# Side-chain replacements in a minibinder for a Nostoc dioxygenase

The surface this binder covers includes two exposed β-strand edges and a largely hydrophobic patch beside an N-terminal helix. It belongs to the target, an Fe2OG dioxygenase domain-containing protein from Nostoc sphaeroides. The 63-residue binder pairs a strand with each edge and lays its first helix across the patch.

All structures and binding effects here are computed, not measured.

Target sequence: MELGFVKKRIEKFVDIKFNSVLANLYRDGSDSNGWHSDNEKELGENPIIASLSLGASRKFKLRNNRNGENIDLILENGSLLIMAGSTQTYWKHTVPKTRQNVSPRINLTYRVVNNLNP

Starting binder: MELIIIALDLSDKEKKNLARKLQKYMSGMQLEFKKALEEDNMEVIPVKRSGKGTEIEITFKED

Computed backbone of the complex, before any changes:
Amino acid sequence: MELGFVKKRIEKFVDIKFNSVLANLYRDGSDSNGWHSDNEKELGENPIIASLSLGASRKFKLRNNRNGENIDLILENGSLLIMAGSTQTYWKHTVPKTRQNVSPRINLTYRVVNNLNP
Amino acid sequence: MELIIIALDLSDKEKKNLARKLQKYMSGMQLEFKKALEEDNMEVIPVKRSGKGTEIEITFKED
Repeated sequence: MELGFVKKRIEKFVDIKFNSVLANLYRDGSDSNGWHSDNEKELGENPIIASLSLGASRKFKLRNNRNGENIDLILENGSLLIMAGSTQTYWKHTVPKTRQNVSPRINLTYRVVNNLNP
Repeated sequence: MELIIIALDLSDKEKKNLARKLQKYMSGMQLEFKKALEEDNMEVIPVKRSGKGTEIEITFKED
């Protein structure tokens, strides 16, 4: 199945084994993801996050928690965004709403989840 | 901060097929998708919509 195939392709690039993927469907421009960090306890410190975008392009913004610096990206079909190091500690990210007519987007966020609280 | 963006080496067919399968199952019936994943040693943990989209978590049970 393609989820397993894609996972193995990404793992060869980043040289880690993921045990979880979060799939998000953005049906149109009204679907969004608010400002957050991927800093859940079960992800541990300095998680490696591999985010694959499929379908429509969407804006992706990062903002520094300390000084407010902004990074604006457009994540296109087939792009793989890797966030590593202390990114989830010092930065938030968002997929903002848009009033533009956009087709659906699927995002696959690969991560390593530690089963400390079964 | 470590941030890398690449174009993952997938064919247009592979991208389209995966996107269509996920969109179909995330928008509708979950049972057949969940069963197909379980046959490949994956488990779906449904996360309810908050009114802004659909999200699911899939766990890989490989060795």

Each step makes replacements in the parent sequence, the best binder so far, and is judged against it.

## Step 1: Glu2Lys and Glu55Gln

Applied to this binder, Glu2Lys and Glu55Gln are predicted to be neutral for binding. Position 2, in the first strand, hydrogen-bonds to target Ala84 and Thr87 through its backbone, which lysine preserves. In the third strand, Gln55 keeps glutamate's hydrogen bond to target Asn24. Neither is carried forward.

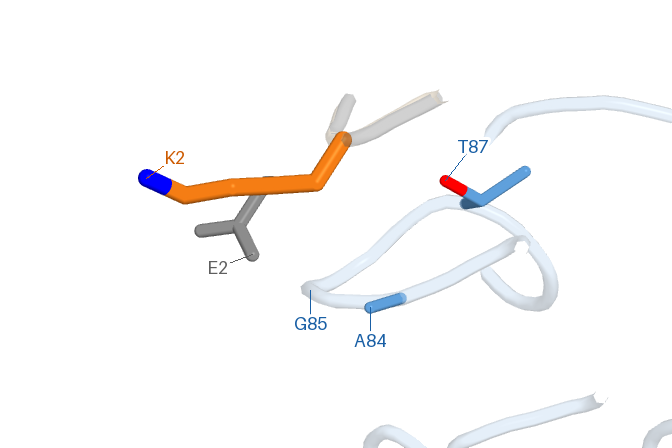
Glu2Lys, with the old side chain gray, the new one orange, and target Ala84, Gly85 and Thr87 blue. Here and below, any dashes link polar atoms that lie close in one sampled model; the text goes by what most predictions agree on, which may be fewer bonds.

## Step 2: Lys15Glu and Glu62Asn

Once Lys15Glu and Glu62Asn are introduced, the predicted interaction weakens. Position 15, in the first helix, trades contact with target Leu54 for a hydrogen bond to target Asn77. Near the binder's end, uncharged Asn62 loses the salt bridge to target Lys7. Either loss could be responsible, and both replacements are dropped.

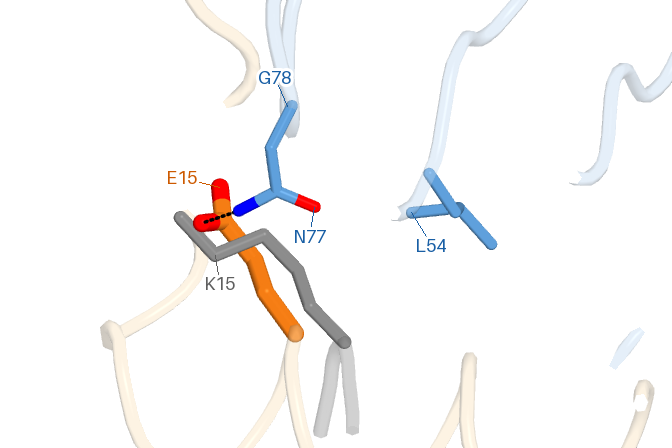
Lys15Glu beside target Leu54, Asn77 and Gly78.

## Step 3: Leu37Pro and Arg49Ser

Leu37Pro with Arg49Ser: a worse binder in the prediction. Leu37 rests against target Met1, whereas proline loses that contact and may distort the binder's second helix. Loop position 49 has no lasting target contact before or after. Binder Glu39 replaces Asp40 in hydrogen-bonding to target Met1, but the pair is discarded.

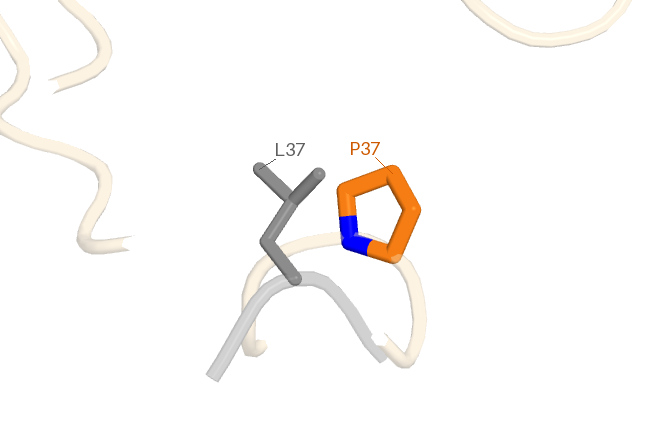
Leu37Pro, with the old binder overlaid on the new pose and no target residue close enough to draw.

## Step 4: Gln23Met

Taken on its own, Gln23Met appears binding-neutral in the model. This first-helix position keeps touching target Pro104 while exchanging target Leu25 for Arg105 and Ile106. The trade seems even, and Gln23 stays.

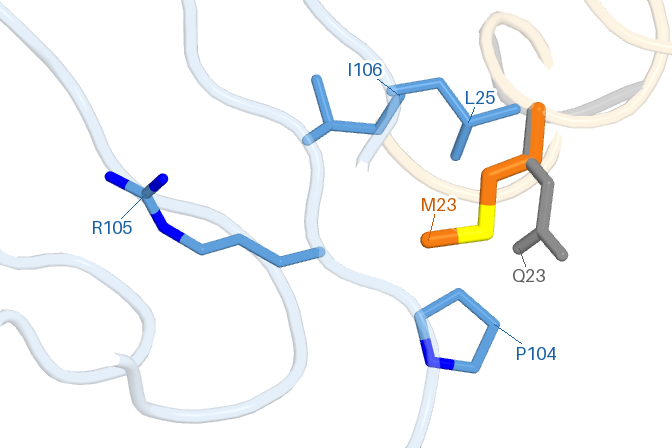
Gln23Met among target Leu25, Pro104, Arg105 and Ile106.

## Step 5: Asn41Gly

Asn41Gly is predicted to be neutral for binding the target. Neither residue at this loop position steadily touches the target, so removing the side chain probably costs little. The parent sequence stands.

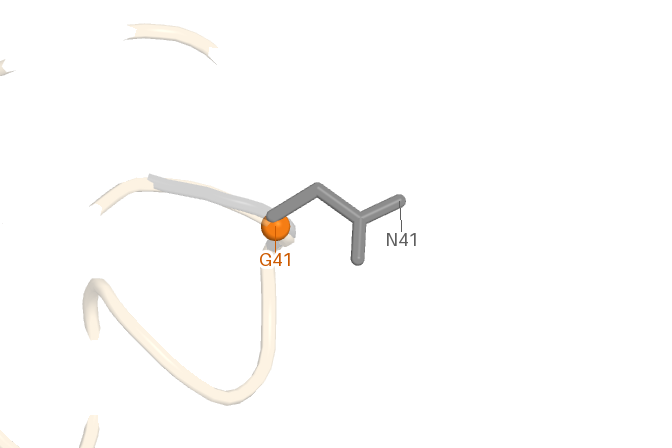
Asn41Gly, with no target residue near enough to show.

## Step 6: Ile6Phe

With Ile6Phe in place, the modelled interaction stays about as strong. The larger first-strand side chain still meets target Phe13 and Leu80 and also reaches Ile82. Nearby losses, including binder Ile5's contact with target Leu73, may offset that gain. Ile6 remains.

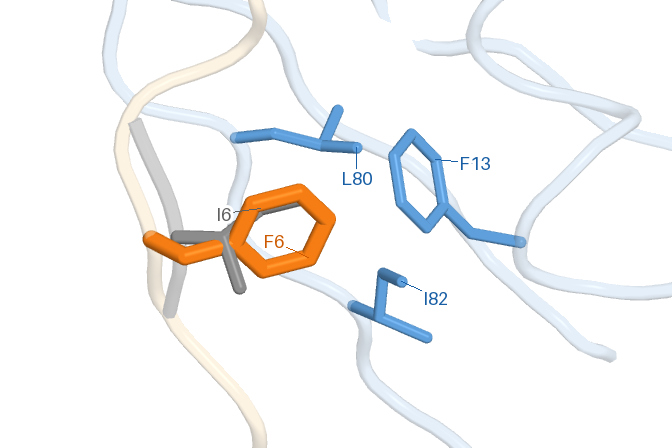
Ile6Phe against target Phe13, Leu80 and Ile82.

## Step 7: Leu37Ile

Leu37Ile: essentially no change in predicted binding. Isoleucine is similarly hydrophobic and preserves the second helix's contact with target Met1, which may be all this position needs. It is not adopted.

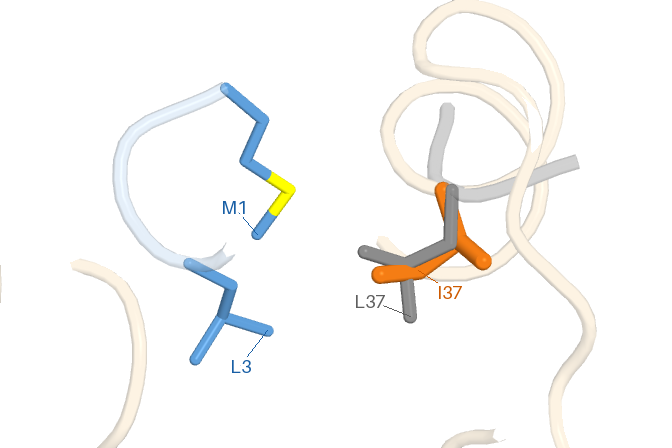
Leu37Ile near target Met1 and Leu3.

## Step 8: Glu2Arg and Met26Gln

Taken together, Glu2Arg and Met26Gln appear to disfavor binding in the model. Arg2 retains the backbone hydrogen bonds. In the first helix, Met26 lies across target Ala23, Asn24 and Leu25, while polar glutamine only hydrogen-bonds to the Ala23 backbone. Lost hydrophobic cover is a plausible cause, though neither replacement is tested alone. Both are dropped.

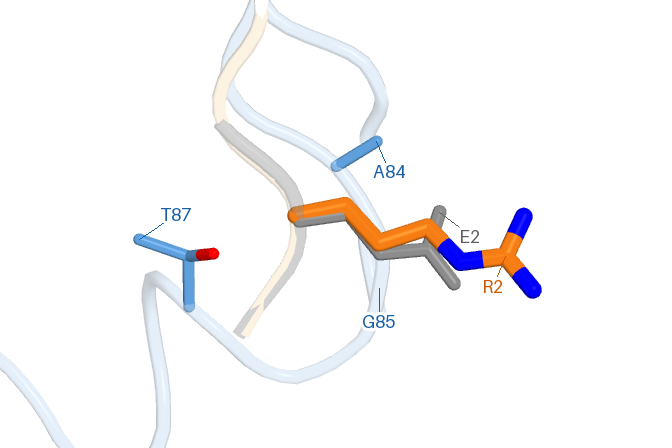
Glu2Arg beside target Ala84, Gly85 and Thr87.

## Step 9: Glu55Gln

Applied alone, Glu55Gln is predicted to be neutral for binding. Like the acid, the amide touches target Leu22 and hydrogen-bonds to target Asn24, suggesting that the charge is dispensable. The parent sequence keeps Glu55.

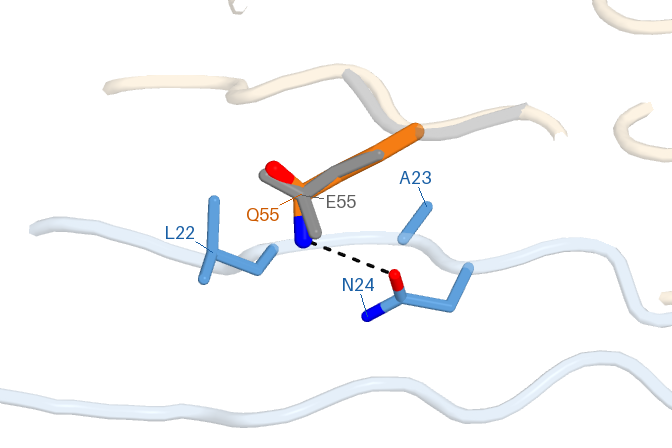
Glu55Gln with target Leu22, Ala23 and Asn24.

## Step 10: Leu22Pro and Phe60Trp

Once Leu22Pro and Phe60Trp are introduced, the predicted interaction weakens sharply. Binder Leu22 normally meets target Ile106 and Leu108, while third-strand Phe60 nestles among target residues including Lys7, Val21 and Tyr110. The variant cannot be placed reliably, so its contacts are unknown. Proline may break the first helix, or tryptophan may be too bulky. Neither is kept.

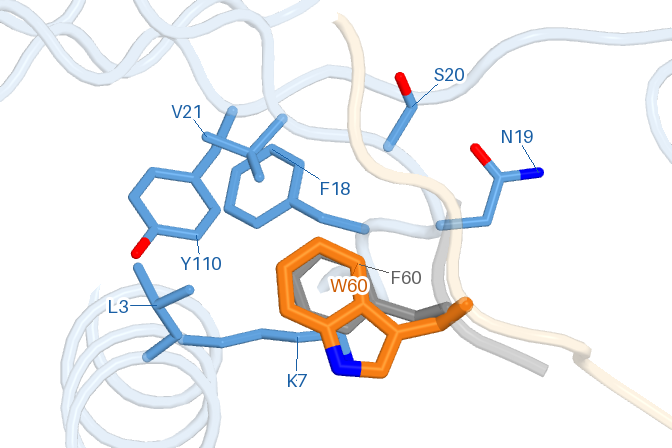
Phe60Trp with target residues including Lys7, Asn19, Val21 and Tyr110.

## Step 11: Ile6Pro

Ile6Pro: about the same computed binding. Proline has no amide hydrogen, and the backbone bond to target Leu80 disappears, as does binder Leu8's to target Gly78. Its ring touches target Phe13, Leu80 and Ile82, which may compensate, although the contacts do not fully explain the tolerance. Ile6 stays.

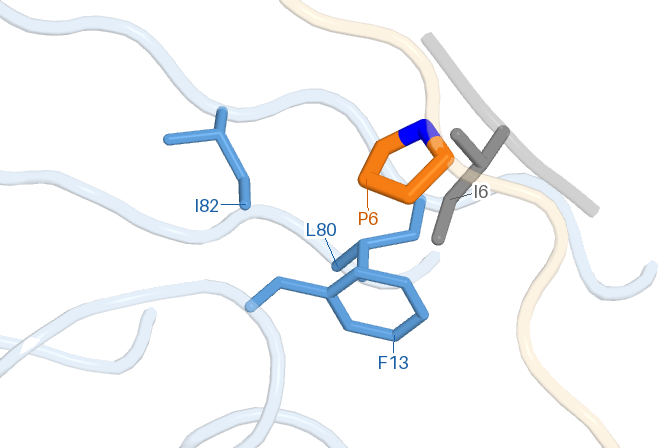
Ile6Pro against target Phe13, Leu80 and Ile82.

## Step 12: Glu2Ser and Arg49Glu

As a pair, Glu2Ser and Arg49Glu appear binding-neutral in the prediction. Even small serine maintains the backbone bonds to target Ala84 and Thr87, and loop position 49 makes no persistent contact with either charge. The parent sequence is unchanged.

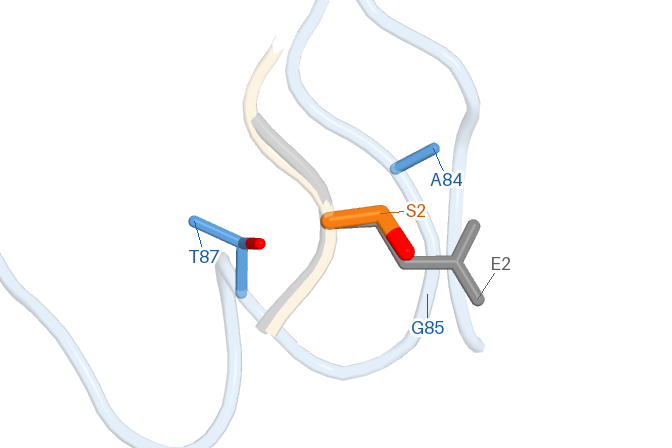
Glu2Ser beside target Ala84, Gly85 and Thr87.

## Step 13: Glu2Lys

By itself, Glu2Lys is expected to be neutral for binding. Contact with target Gly85 goes, but the backbone bonds survive the charge reversal, suggesting that the main chain does the work here. Glu2 is retained.

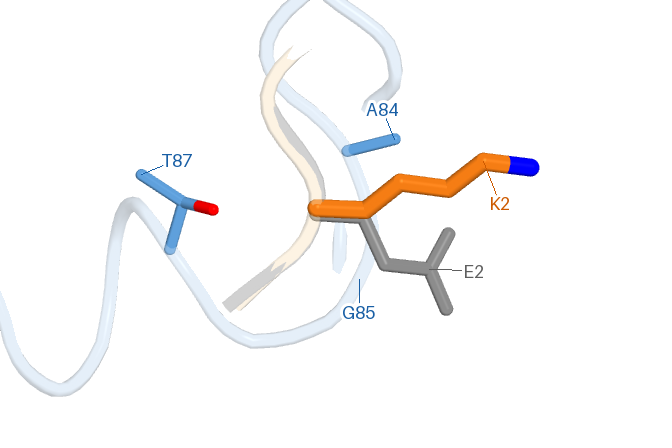
Glu2Lys near target Ala84, Gly85 and Thr87.

## Step 14: Ile56Ala

After Ile56Ala, the predicted interaction persists at similar strength. Shortening this third-strand side chain removes its packing against target Ala23 but leaves their backbone pairing intact. That packing seems to contribute little, and alanine is not adopted.

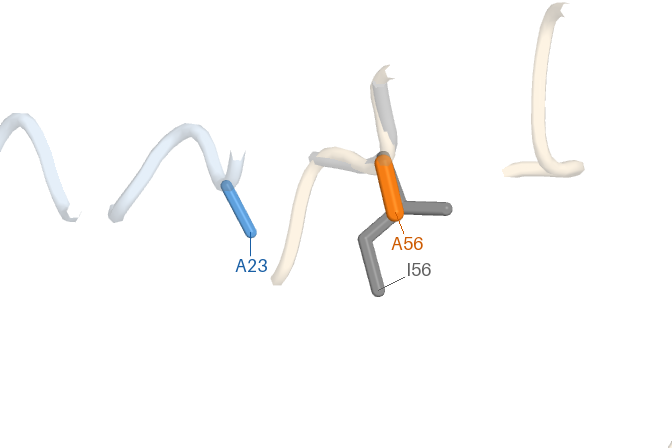
Ile56Ala opposite target Ala23.

## Step 15: Gly53Arg and Thr54Ile

Gly53Arg with Thr54Ile: a better binder by prediction. Loop residue Gly53 only grazes the target. Arginine, long and rich in donors, hydrogen-bonds to target Asn24, Asn33 and the Ser32 backbone, and lies against Tyr26 and Asp31.

At the start of the third strand, Ile54 keeps threonine's backbone bond to target Leu25 and adds packing against Leu25 and Arg27. Binder Ser50 and Lys52 also gain hydrogen bonds, to target Arg27 and Ser32 respectively. The pair seems to extend the interface, though their shares cannot be separated. Both enter the parent sequence.

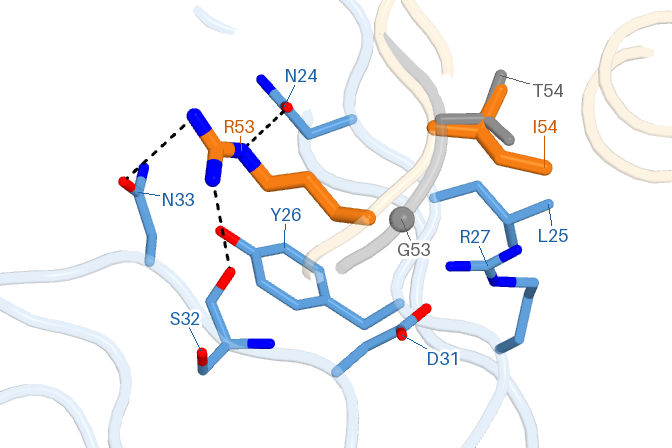
Gly53Arg and Thr54Ile with target Asn24 through Arg27 and Asp31 through Asn33.

## Step 16: Ile56Val

On the new parent sequence, Ile56Val appears binding-neutral in the model. Like alanine, the smaller valine keeps the backbone bond to target Ala23 and gives up the packing, again at little apparent cost. It is not carried forward.

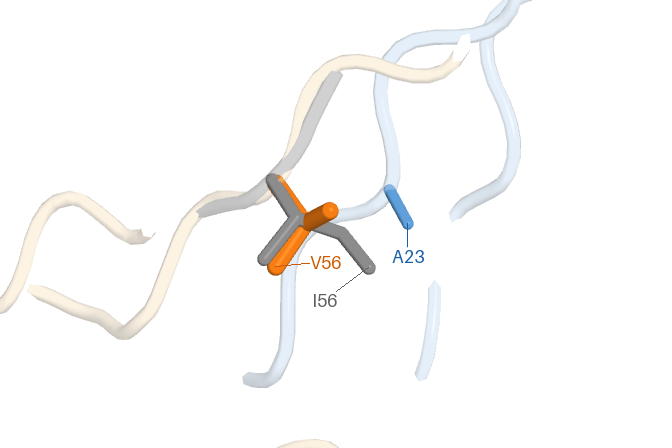
Ile56Val opposite target Ala23.

## Step 17: Ile56Phe

Applied to this binder, Ile56Phe is predicted to be beneficial for binding. Phenylalanine also keeps only the backbone bond to target Ala23, so its own contacts do not explain the gain.

Elsewhere, binder Leu8 meets target Arg9, binder Tyr25 meets target Met1, and binder Leu10 leaves target Val6. Target Ser20 now bonds to the backbone of binder Ile58 instead of to Glu57. The ring may subtly change how the binder sits. Phe56 joins the parent sequence.

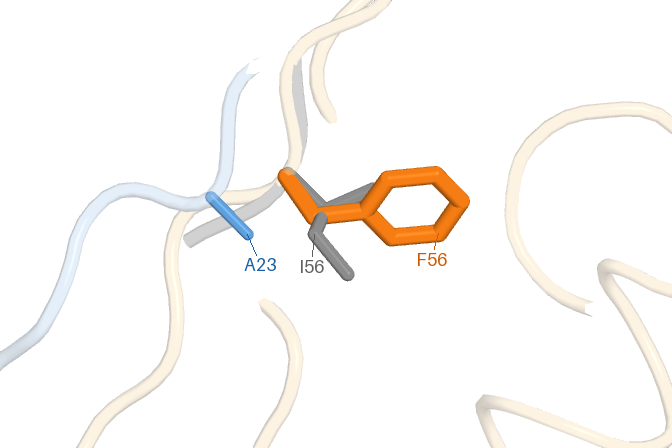
Ile56Phe opposite target Ala23.

## Step 18: Leu3Lys and Ile5Lys

Once Leu3Lys and Ile5Lys are introduced, the modelled interaction weakens greatly. Both original first-strand residues press against target Leu81, and Ile5 also meets target Leu73. The lysines hardly reach the surface, and binder Glu2 loses its bond to target Thr87. Charged groups probably suit this oily patch poorly, although either replacement could dominate. Both are rejected.

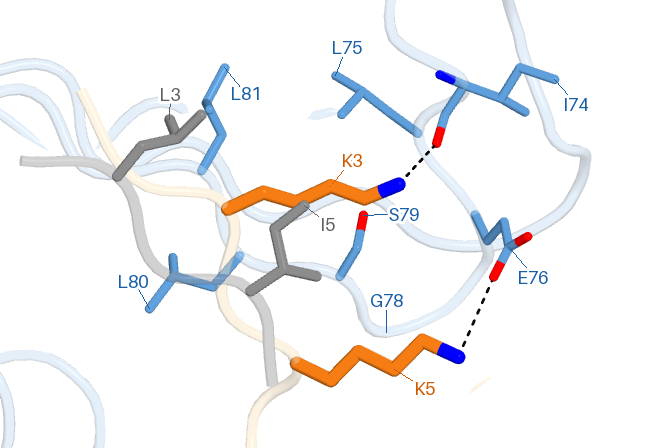
Leu3Lys and Ile5Lys near target Ser79, Leu80 and Leu81, with the old binder overlaid on the new pose.

## Gly53Arg, Thr54Ile and Ile56Phe together

The best design carries these three replacements. It is predicted to bind far better than the starting binder, with a confidently modelled interface.

Final binder: MELIIIALDLSDKEKKNLARKLQKYMSGMQLEFKKALEEDNMEVIPVKRSGKRIEFEITFKED

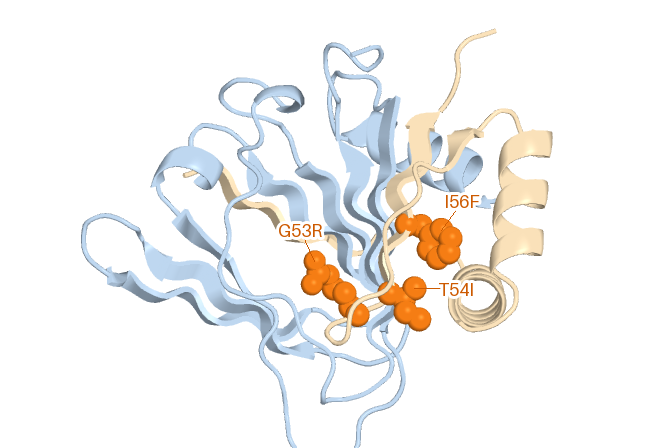
The final complex, with the target pale blue, the binder pale orange and the replaced side chains as orange spheres.

## What this target wants

The predictions favor backbone pairing along both target edges, through binder positions 2, 4, 6 and 8 on one side and 54, 56, 58 and 60 on the other. They favor keeping hydrophobic side chains at binder positions 3, 5, 22, 26, 37 and 60, along with Lys15 and Glu62, though the evidence comes from paired replacements.

Predicted gains come from the binder's Arg53 and Ile54 together, a long hydrogen-bond donor beside a branched hydrophobe, and from an aromatic ring at 56, where smaller residues are neutral. Binder positions 2, 6, 23, 41 and 55 show room for variation.

The changes to avoid are those found in the pairs predicted to bind worse: charges facing target Leu73 and Leu81, proline in the binder's helices, a polar residue at binder position 26, extra bulk at 60, and reversed or removed charges at 15 and 62.